# Mutating a nanobody against a Streptomyces LuxR-related regulator

The target was a LuxR C-terminal-related transcriptional regulator from an unclassified Streptomyces.

Target sequence: MTSQTTALMTDRARVIIEHLARGDLRKETARILGIAESSLYREIATTCRKLDIPVRTAAAVNTALSKQLITLPPGEPVDLTKAQIDVLRLIAAGRGTSEIAAMYGIAPDTVRYHVGRIRKALGARHRAHAVALGWQRGILGPSEKPPSSSAPAAPPAG

Starting nanobody, numbered sequentially: QVQLVESGGGLVQAGGSLRLSCAASGSTVSFNYMGWYRQAPGKERELVAAILAVGGSTYYADSVKGRFTISRDNAKNTVYLQMNSLKPEDTAVYYCAARDSSTGYLYWGQGTQVTVSS

Predicted starting complex, target first:
Amino acid sequence: MTSQTTALMTDRARVIIEHLARGDLRKETARILGIAESSLYREIATTCRKLDIPVRTAAAVNTALSKQLITLPPGEPVDLTKAQIDVLRLIAAGRGTSEIAAMYGIAPDTVRYHVGRIRKALGARHRAHAVALGWQRGILGPSEKPPSSSAPAAPPAG
Amino acid sequence: QVQLVESGGGLVQAGGSLRLSCAASGSTVSFNYMGWYRQAPGKERELVAAILAVGGSTYYADSVKGRFTISRDNAKNTVYLQMNSLKPEDTAVYYCAARDSSTGYLYWGQGTQVTVSS
């Protein structure tokens, strides 16, 4: 790792982010590392603030992959709809459920439904894992830009 | 509009080599993901190898590890598959796939036949 990499992210933060990117839950990661879950959150928050990104695990994973602070091998392509790609890109940018709901003028539960469908399609255990899986399939990458505020398709009833 | 054009397929004896190429035409679009799939008669399409734009990370199916090499030339928007030590089991139509960095749309080539005779 270069001195530039060390200035952006500590070794402890990188290891935490690697576990999350591979799909380990925050509780599992904390247990594996022998630290409190609050310490894990503190490390991620510090890292996000240094990187000037939203304080969210999904944003931390996204930035770590974008800056090549961690790497993952490519996986099999997964077909996502345009709306699903847009929502995943917002999650990667660090947008939360309420922010996405407000952006599209839809209910937060509708956003949770879309996120659930994205997670199922990718096999993701959580949002940060969905971001990592998106990078492995080229849905996310260094040259895409966040989507505009155009609303996604309405979910099916029930 | 992006079109993917495969070339380099053909008939080869077992133990031989082929090099597949897949070029994107009609655009200067960048791709976050490029890969090779294959489909043998009566079988499902399978991922053979893939390469990411970021870091050049690669994936290989277990059946081809050590024999096949994927590489890309970003300046030409081209992905290659070097296939060495070919086996009759490698006989299939090989498809190129590439995911547009901007839209996230996945493009597929028309396929190129590879036939490995014993």
């Amino acid at each position: 790792m270069t001195s530039q990499t060390t200035a952006l992210m500590t070794d402890r933060a990188r290891v935490i982010i690697e576990h999350l990117a591979r799909g380990d839950l925050r509780k599992e990661t904390a247990r594996i590392l022998g630290i409190a879950e609050s310490s894990l959150y503190r490390e991620i928050a510090t890292t996000c603030r240094k990187l000037d990104i939203p304080v969210r695990t999904a944003a931390a994973v996204n930035t770590a992959l974008s800056k090549q602070l961690i790497t993952l091998p490519p996986g099999e392509p997964v077909d996502l709809t345009k709306a699903q790609i847009d929502v995943l890109r917002l999650i990667a940018a660090g947008r939360g459920t309420s922010e996405i709901a407000a952006m599209y003028g839809i209910a937060p539960d509708t956003v949770r439904y879309h996120v659930g469908r994205i997670r199922k399609a990718l096999g993701a255990r959580h949002r940060a894992h969905a971001v990592a899986l998106g990078w492995q399939r080229g849905i996310l990458g260094p040259s895409e830009k966040p989507p505009s505020s155009s609303a996604p398709a309405a979910p099916p009833a029930g | 509009q992006v079109q993917l054009v495969e070339s380099g397929g053909g008939l080869v004896q077992a133990g031989g080599s082929l090099r597949l190429s897949c070029a994107a035409s009609g655009s200067t679009v960048s791709f976050n993901y490029m890969g090779w799939y294959r489909q043998a008669p009566g079988k499902e399409r399978e991922l053979v190898a893939a390469i990411l734009a970021v870091g050049g990370s690669t994936y290989y199916a277990d059946s081809v590890k050590g024999r096949f090499t994927i590489s890309r030339d970003n300046a030409k928007n081209t992905v290659y598959l070097q296939m060495n030590s070919l086996k009759p089991e490698d006989t299939a139509v090989y498809y190129c796939a590439a995911r547009d960095s901007s839209t996230g749309y996945l493009y597929w080539g028309q396929g190129t036949q590879v036939t490995v005779s014993s």

All structures and effects on binding described here came from computation, not experiment.

## Round 1: S30I/Y105R

With S30I/Y105R, predicted affinity stayed about where it was. Binder Ser30 in CDR1 had only grazed target Ser143, and neither new side chain made steady contact. Elsewhere, binder Arg99 gained a salt bridge to target Asp79, while binder Ser102 lost its backbone hydrogen bond to target Arg89, possibly an even trade. The starting design remained the parent.

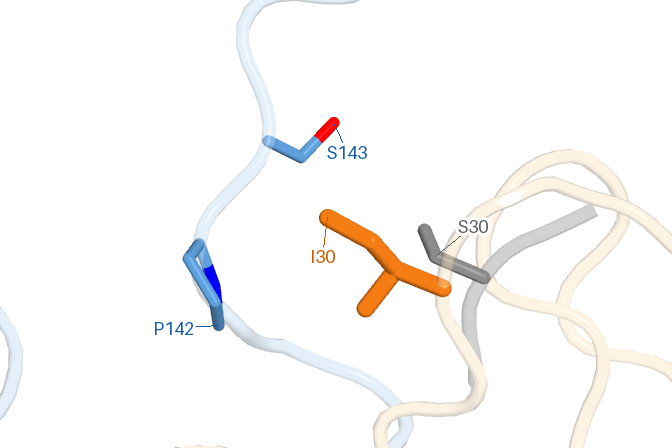
S30I near target Pro142 and Ser143, with the old side chain gray, the new one orange and the target blue. In every panel, a dashed line is a polar contact in that particular model; a bond that most other predictions lack is treated as absent in the text.

## Round 2: N32I/L106M

The N32I/L106M variant was predicted to bind far less tightly than the parent. Binder Asn32 had hydrogen-bonded to the backbone of target Gly138, and Leu106 in CDR3 had rested against target Pro77. Isoleucine's side chain cannot form that bond, but no reliable complex emerged to show which mutation mattered.

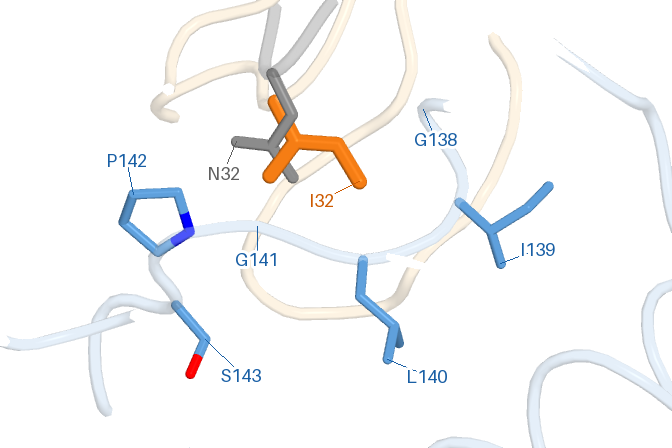
N32I beside target residues Gly138 to Ser143.

## Round 3: L52V/R99F

Computationally, the binder carrying L52V/R99F bound much more poorly. Binder Leu52 in CDR2 had contacted target Pro74 and Gln136, while Arg99 had hydrogen-bonded to the backbones of target Val78 and Arg137. The variant's placement was uncertain, but valine has less reach and phenylalanine lacks arginine's hydrogen-bond donors.

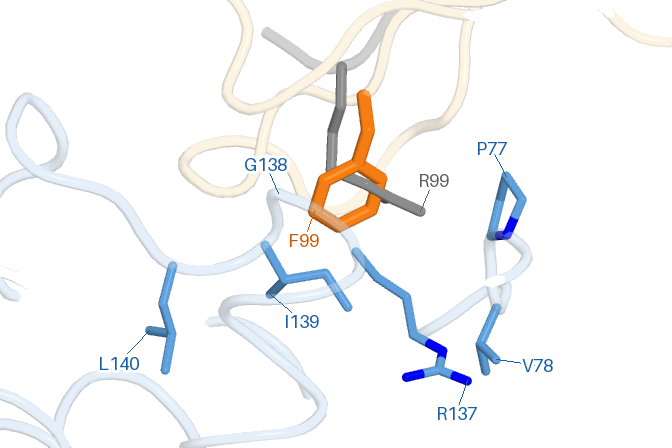
R99F laid onto the parent's pose, near target Val78, Arg137 and Gly138.

## Round 4: N32T/S102Y

For N32T/S102Y, predicted binding was essentially flat. Binder Thr32, small and polar like asparagine, preserved the hydrogen bond to target Gly138. Binder Tyr102 kept the bond to target Arg89, which used the binder's main chain and so need not depend on serine. The parent was retained.

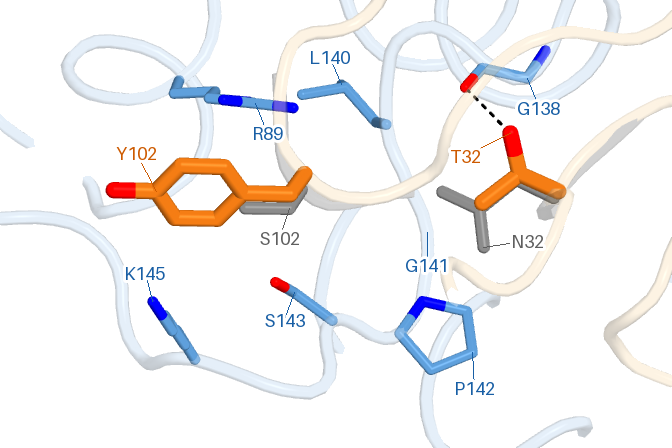
N32T/S102Y with target Arg89, Gly138 and Lys145.

## Round 5: A50K/L106S

In this binder, A50K/L106S sharply reduced predicted binding. Binder Ala50 and Leu106 had lain against target Pro74 and Pro77, respectively. A long, charged lysine and a small, polar serine probably suited these nonpolar rings poorly, though no dependable model was obtained.

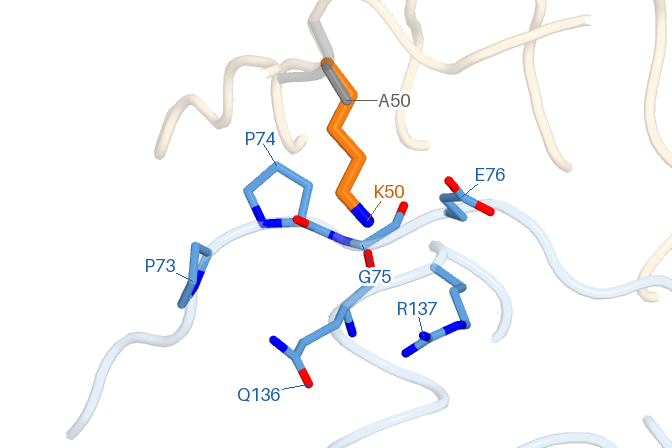
A50K laid onto the parent's pose, near target Pro73 to Glu76.

## Round 6: N32Y/S101N

With N32Y/S101N, computed affinity fell steeply. Binder Ser101 in CDR3 had hydrogen-bonded to target Ser143 and, through its backbone, to target Arg89. Both mutations added bulk beside the target's Gly138 to Ser143 loop. Crowding was plausible, but the variant could not be placed reliably.

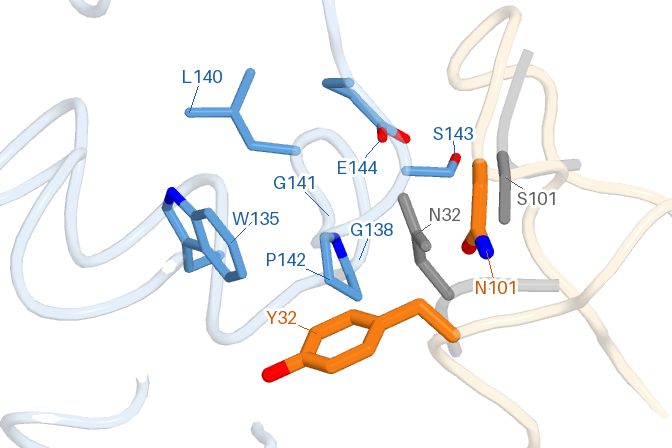
N32Y/S101N near target Trp135, Gly138 and Ser143.

## Round 7: N32L/G104I

The N32L/G104I complex was predicted to be far weaker than the parent's, and its geometry was uncertain. Leucine removed the polar group that binder Asn32 had offered target Gly138. Binder Gly104 had only brushed target Ile85 and Arg89, and a branched residue there may have constrained CDR3.

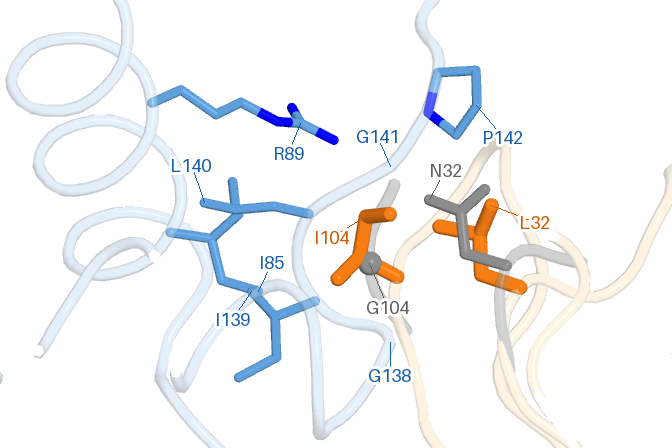
N32L/G104I with target Ile85, Arg89 and Gly138.

## Round 8: S30I/G56D

Computationally, the binder carrying S30I/G56D bound more favorably and became the parent. Neither Ile30 nor position 56 in CDR2, old or new, touched the target steadily. The salt bridge from binder Arg99 to target Asp79 appeared again, this time without the loss at binder Ser102, suggesting an indirect benefit.

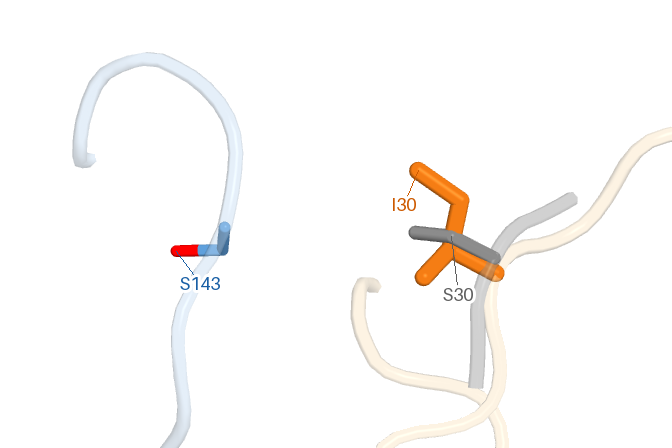
S30I near target Ser143.

## Round 9: G55Q/Y59F

For G55Q/Y59F, predicted binding was sharply down, with no convincing complex. Binder Gly55 had sat at the edge of target Gln68, and Tyr59 against target Pro74. Phenylalanine kept the ring, so suspicion fell on the missing hydroxyl or on replacing a glycine that may have let CDR2 turn tightly.

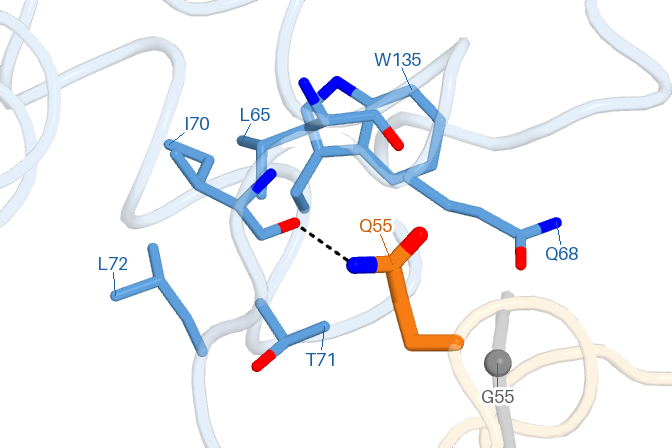
G55Q near target Leu65, Gln68 and Trp135.

## Round 10: I51F/Y59E

In this binder, I51F/Y59E reduced predicted binding. Binder position 51 still only skimmed target Pro74. Glu59 still contacted that proline, but a charged side chain was probably a poorer partner than an aromatic face. Binder Arg99 also lost its salt bridge to target Asp79.

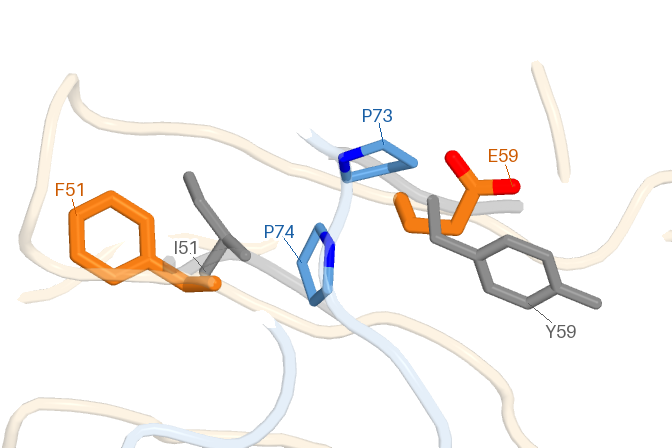
I51F/Y59E beside target Pro73 and Pro74.

## Round 11: S101D/L106Y

With S101D/L106Y, predicted affinity dropped markedly. Binder Ser101, whose backbone had bonded to target Arg89, acquired a charge, and a larger ring replaced the leucine on target Pro77. Either could have disturbed CDR3, and no reliable structure was available to distinguish them.

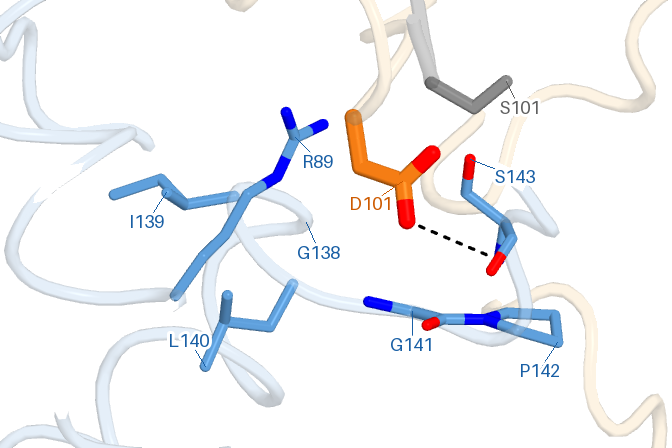
S101D near target Arg89 and Ser143.

## Round 12: V54P/R99G

The V54P/R99G variant was predicted to bind less tightly than the parent. Binder Pro54 kept valine's contact with target Gln68 but traded Trp135 for Pro142. Binder Gly99 lost arginine's hydrogen bonds and salt bridge, and binder Asn32 let go of target Gly138 and Gly141. New packing by binder Ser101, Leu106 and Trp108 apparently could not compensate.

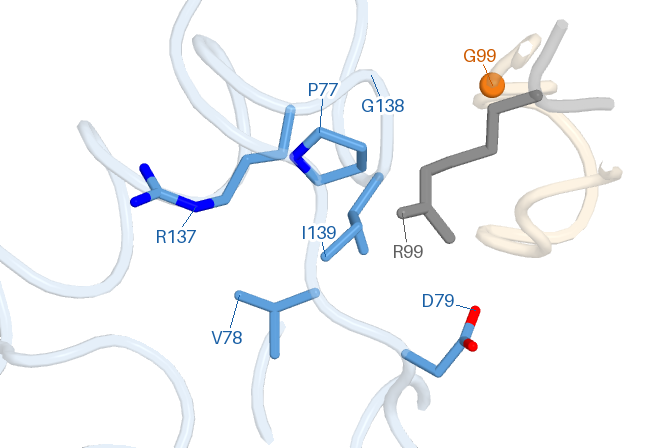
R99G with target Val78, Asp79, Arg137 and Gly138.

## Round 13: I30T/Y105R

Computationally, the binder carrying I30T/Y105R bound more favorably and replaced the parent. Unlike isoleucine, binder Thr30 lightly touched target Ser143, which binder Ser101 now packed against. Position 105 still made no steady contact. The salt bridge to target Asp79 disappeared, so it was not required for improvement, and these modest contact changes did not clearly explain the gain.

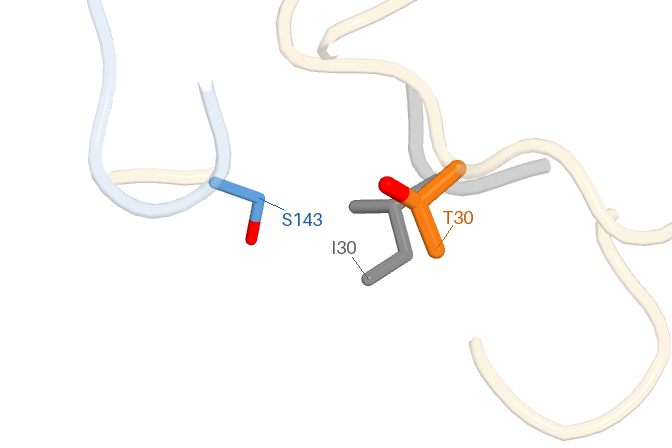
I30T near target Ser143.

## Round 14: Y33A/G55L

For Y33A/G55L, predicted binding was far lower, and the binder's position was unresolved. Binder Tyr33 in CDR1 had touched target Pro74 and Arg137 and hydrogen-bonded to the backbone of target Gly75. Alanine could hardly span these sites, while leucine again displaced the binder's glycine near target Gln68.

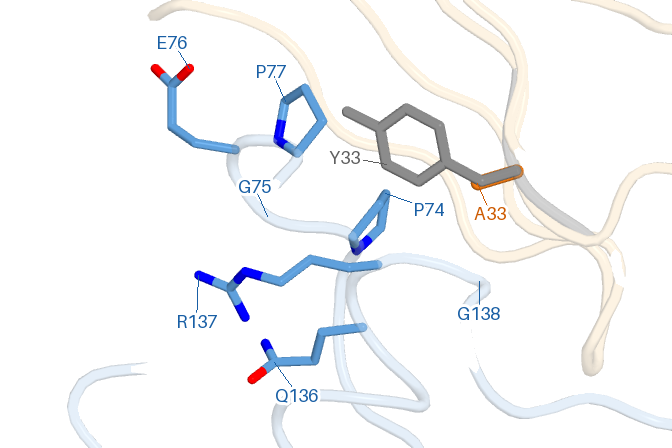
Y33A laid onto the parent's pose, near target Pro74, Gly75 and Arg137.

## Round 15: L52F/S101Y

In this binder, L52F/S101Y greatly weakened predicted binding. Aromatic rings replaced binder Leu52, against target Pro74 and Gln136, and binder Ser101, against target Ser143. Either site may have lacked room, although the modelled complex was too uncertain to confirm this.

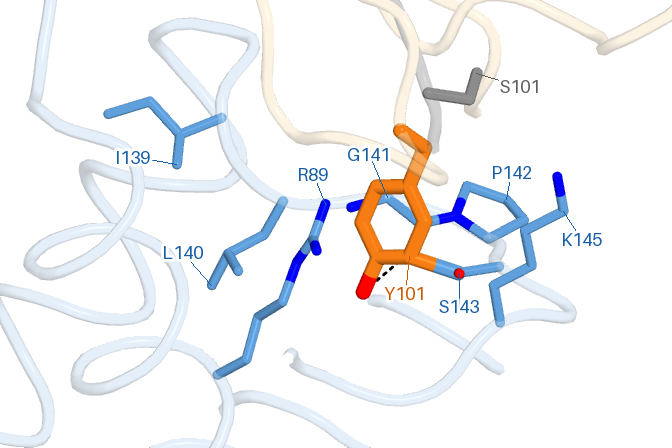
S101Y near target Arg89, Ser143 and Lys145.

## Round 16: I51T/L52M

With I51T/L52M, computed affinity fell heavily, and no trustworthy arrangement emerged. Binder Ile51 had hardly touched target Pro74 but may have supported CDR2 from within. Methionine preserved Leu52's hydrophobicity without its branching, so shape may have mattered against target Pro74 and Gln136.

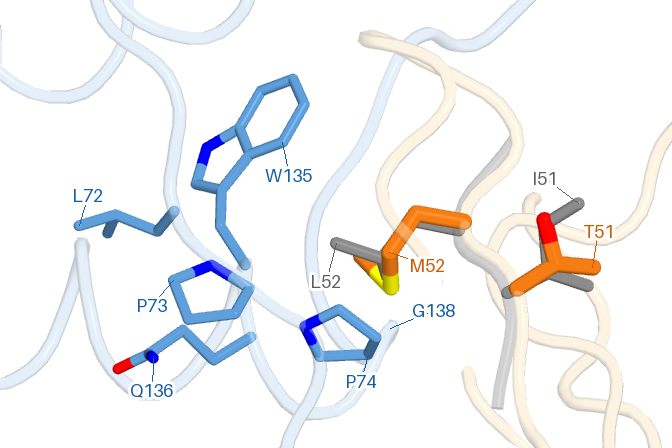
I51T/L52M near target Pro74, Trp135 and Gln136.

## Round 17: S101E/G104H

The S101E/G104H complex was predicted to be much weaker than the parent's. Binder His104 packed against target Ile85 and Arg89 and hydrogen-bonded to Arg89 and the Ile139 backbone. Binder Glu101 bonded to target Ser143, and the Asp79 salt bridge returned. However, binder positions 101 and 102 lost their backbone bonds to target Arg89, and packing on target Gly141 and Lys145 vanished. The new contacts seemingly came at the expense of more valuable ones.

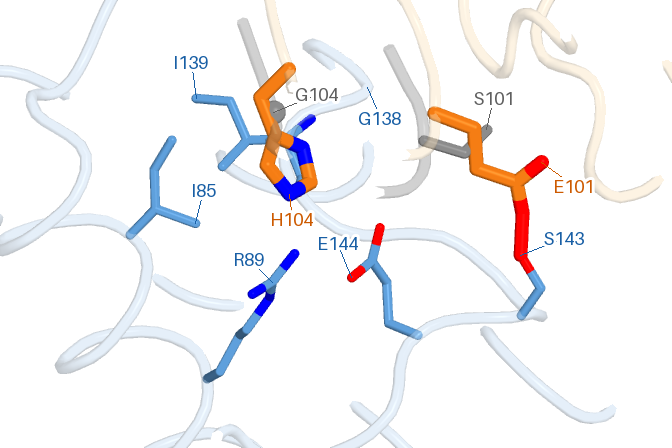
S101E/G104H with target Ile85, Arg89, Ile139 and Ser143.

## The final design

The best design came from round 13 and carried S30T/G56D/Y105R relative to the start. It was predicted to bind far better, with a confidently modelled interface.

Final sequence: QVQLVESGGGLVQAGGSLRLSCAASGSTVTFNYMGWYRQAPGKERELVAAILAVGDSTYYADSVKGRFTISRDNAKNTVYLQMNSLKPEDTAVYYCAARDSSTGRLYWGQGTQVTVSS

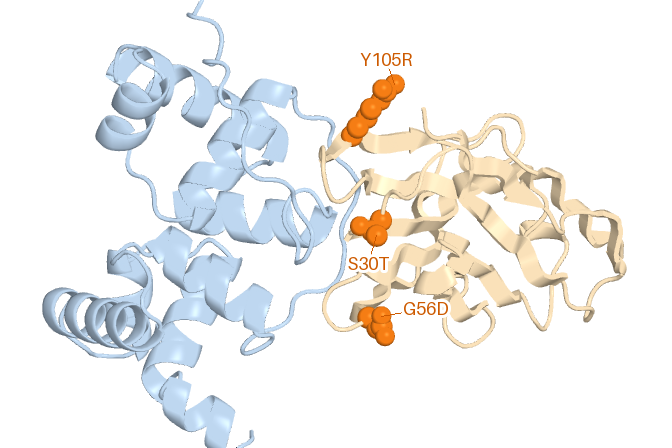
The final complex, with the target pale blue, the binder pale orange and side chains that differ from the start as orange spheres.

## What the target wants from a binder

The predictions favored a nonpolar surface over the target's prolines: binder Tyr33, Ala50, Leu52 and Tyr59 around Pro74, and Tyr37 and Leu106 on Pro77. Binder Val54 added contact with target Gln68 and Trp135.

They also favored hydrogen bonds to the target's exposed backbone, from binder Tyr33 to Gly75, from Arg99 to Val78 and Arg137, and from a small polar residue at 32, asparagine or threonine, to Gly138. The backbone of binder positions 101 and 102 held target Arg89, with serine preferred at 101 and tyrosine tolerated at 102.

Changes to avoid, by these predictions, included bulky or hydrophobic residues at binder position 32, larger ones at 101, charges against the target's prolines, and replacement of Tyr33, Leu52, Arg99, Leu106, Gly55 or Gly104. Because mutations came in pairs, each individual preference remained an inference. The predicted gains came from peripheral positions 30, 56 and 105, with the central residues left intact.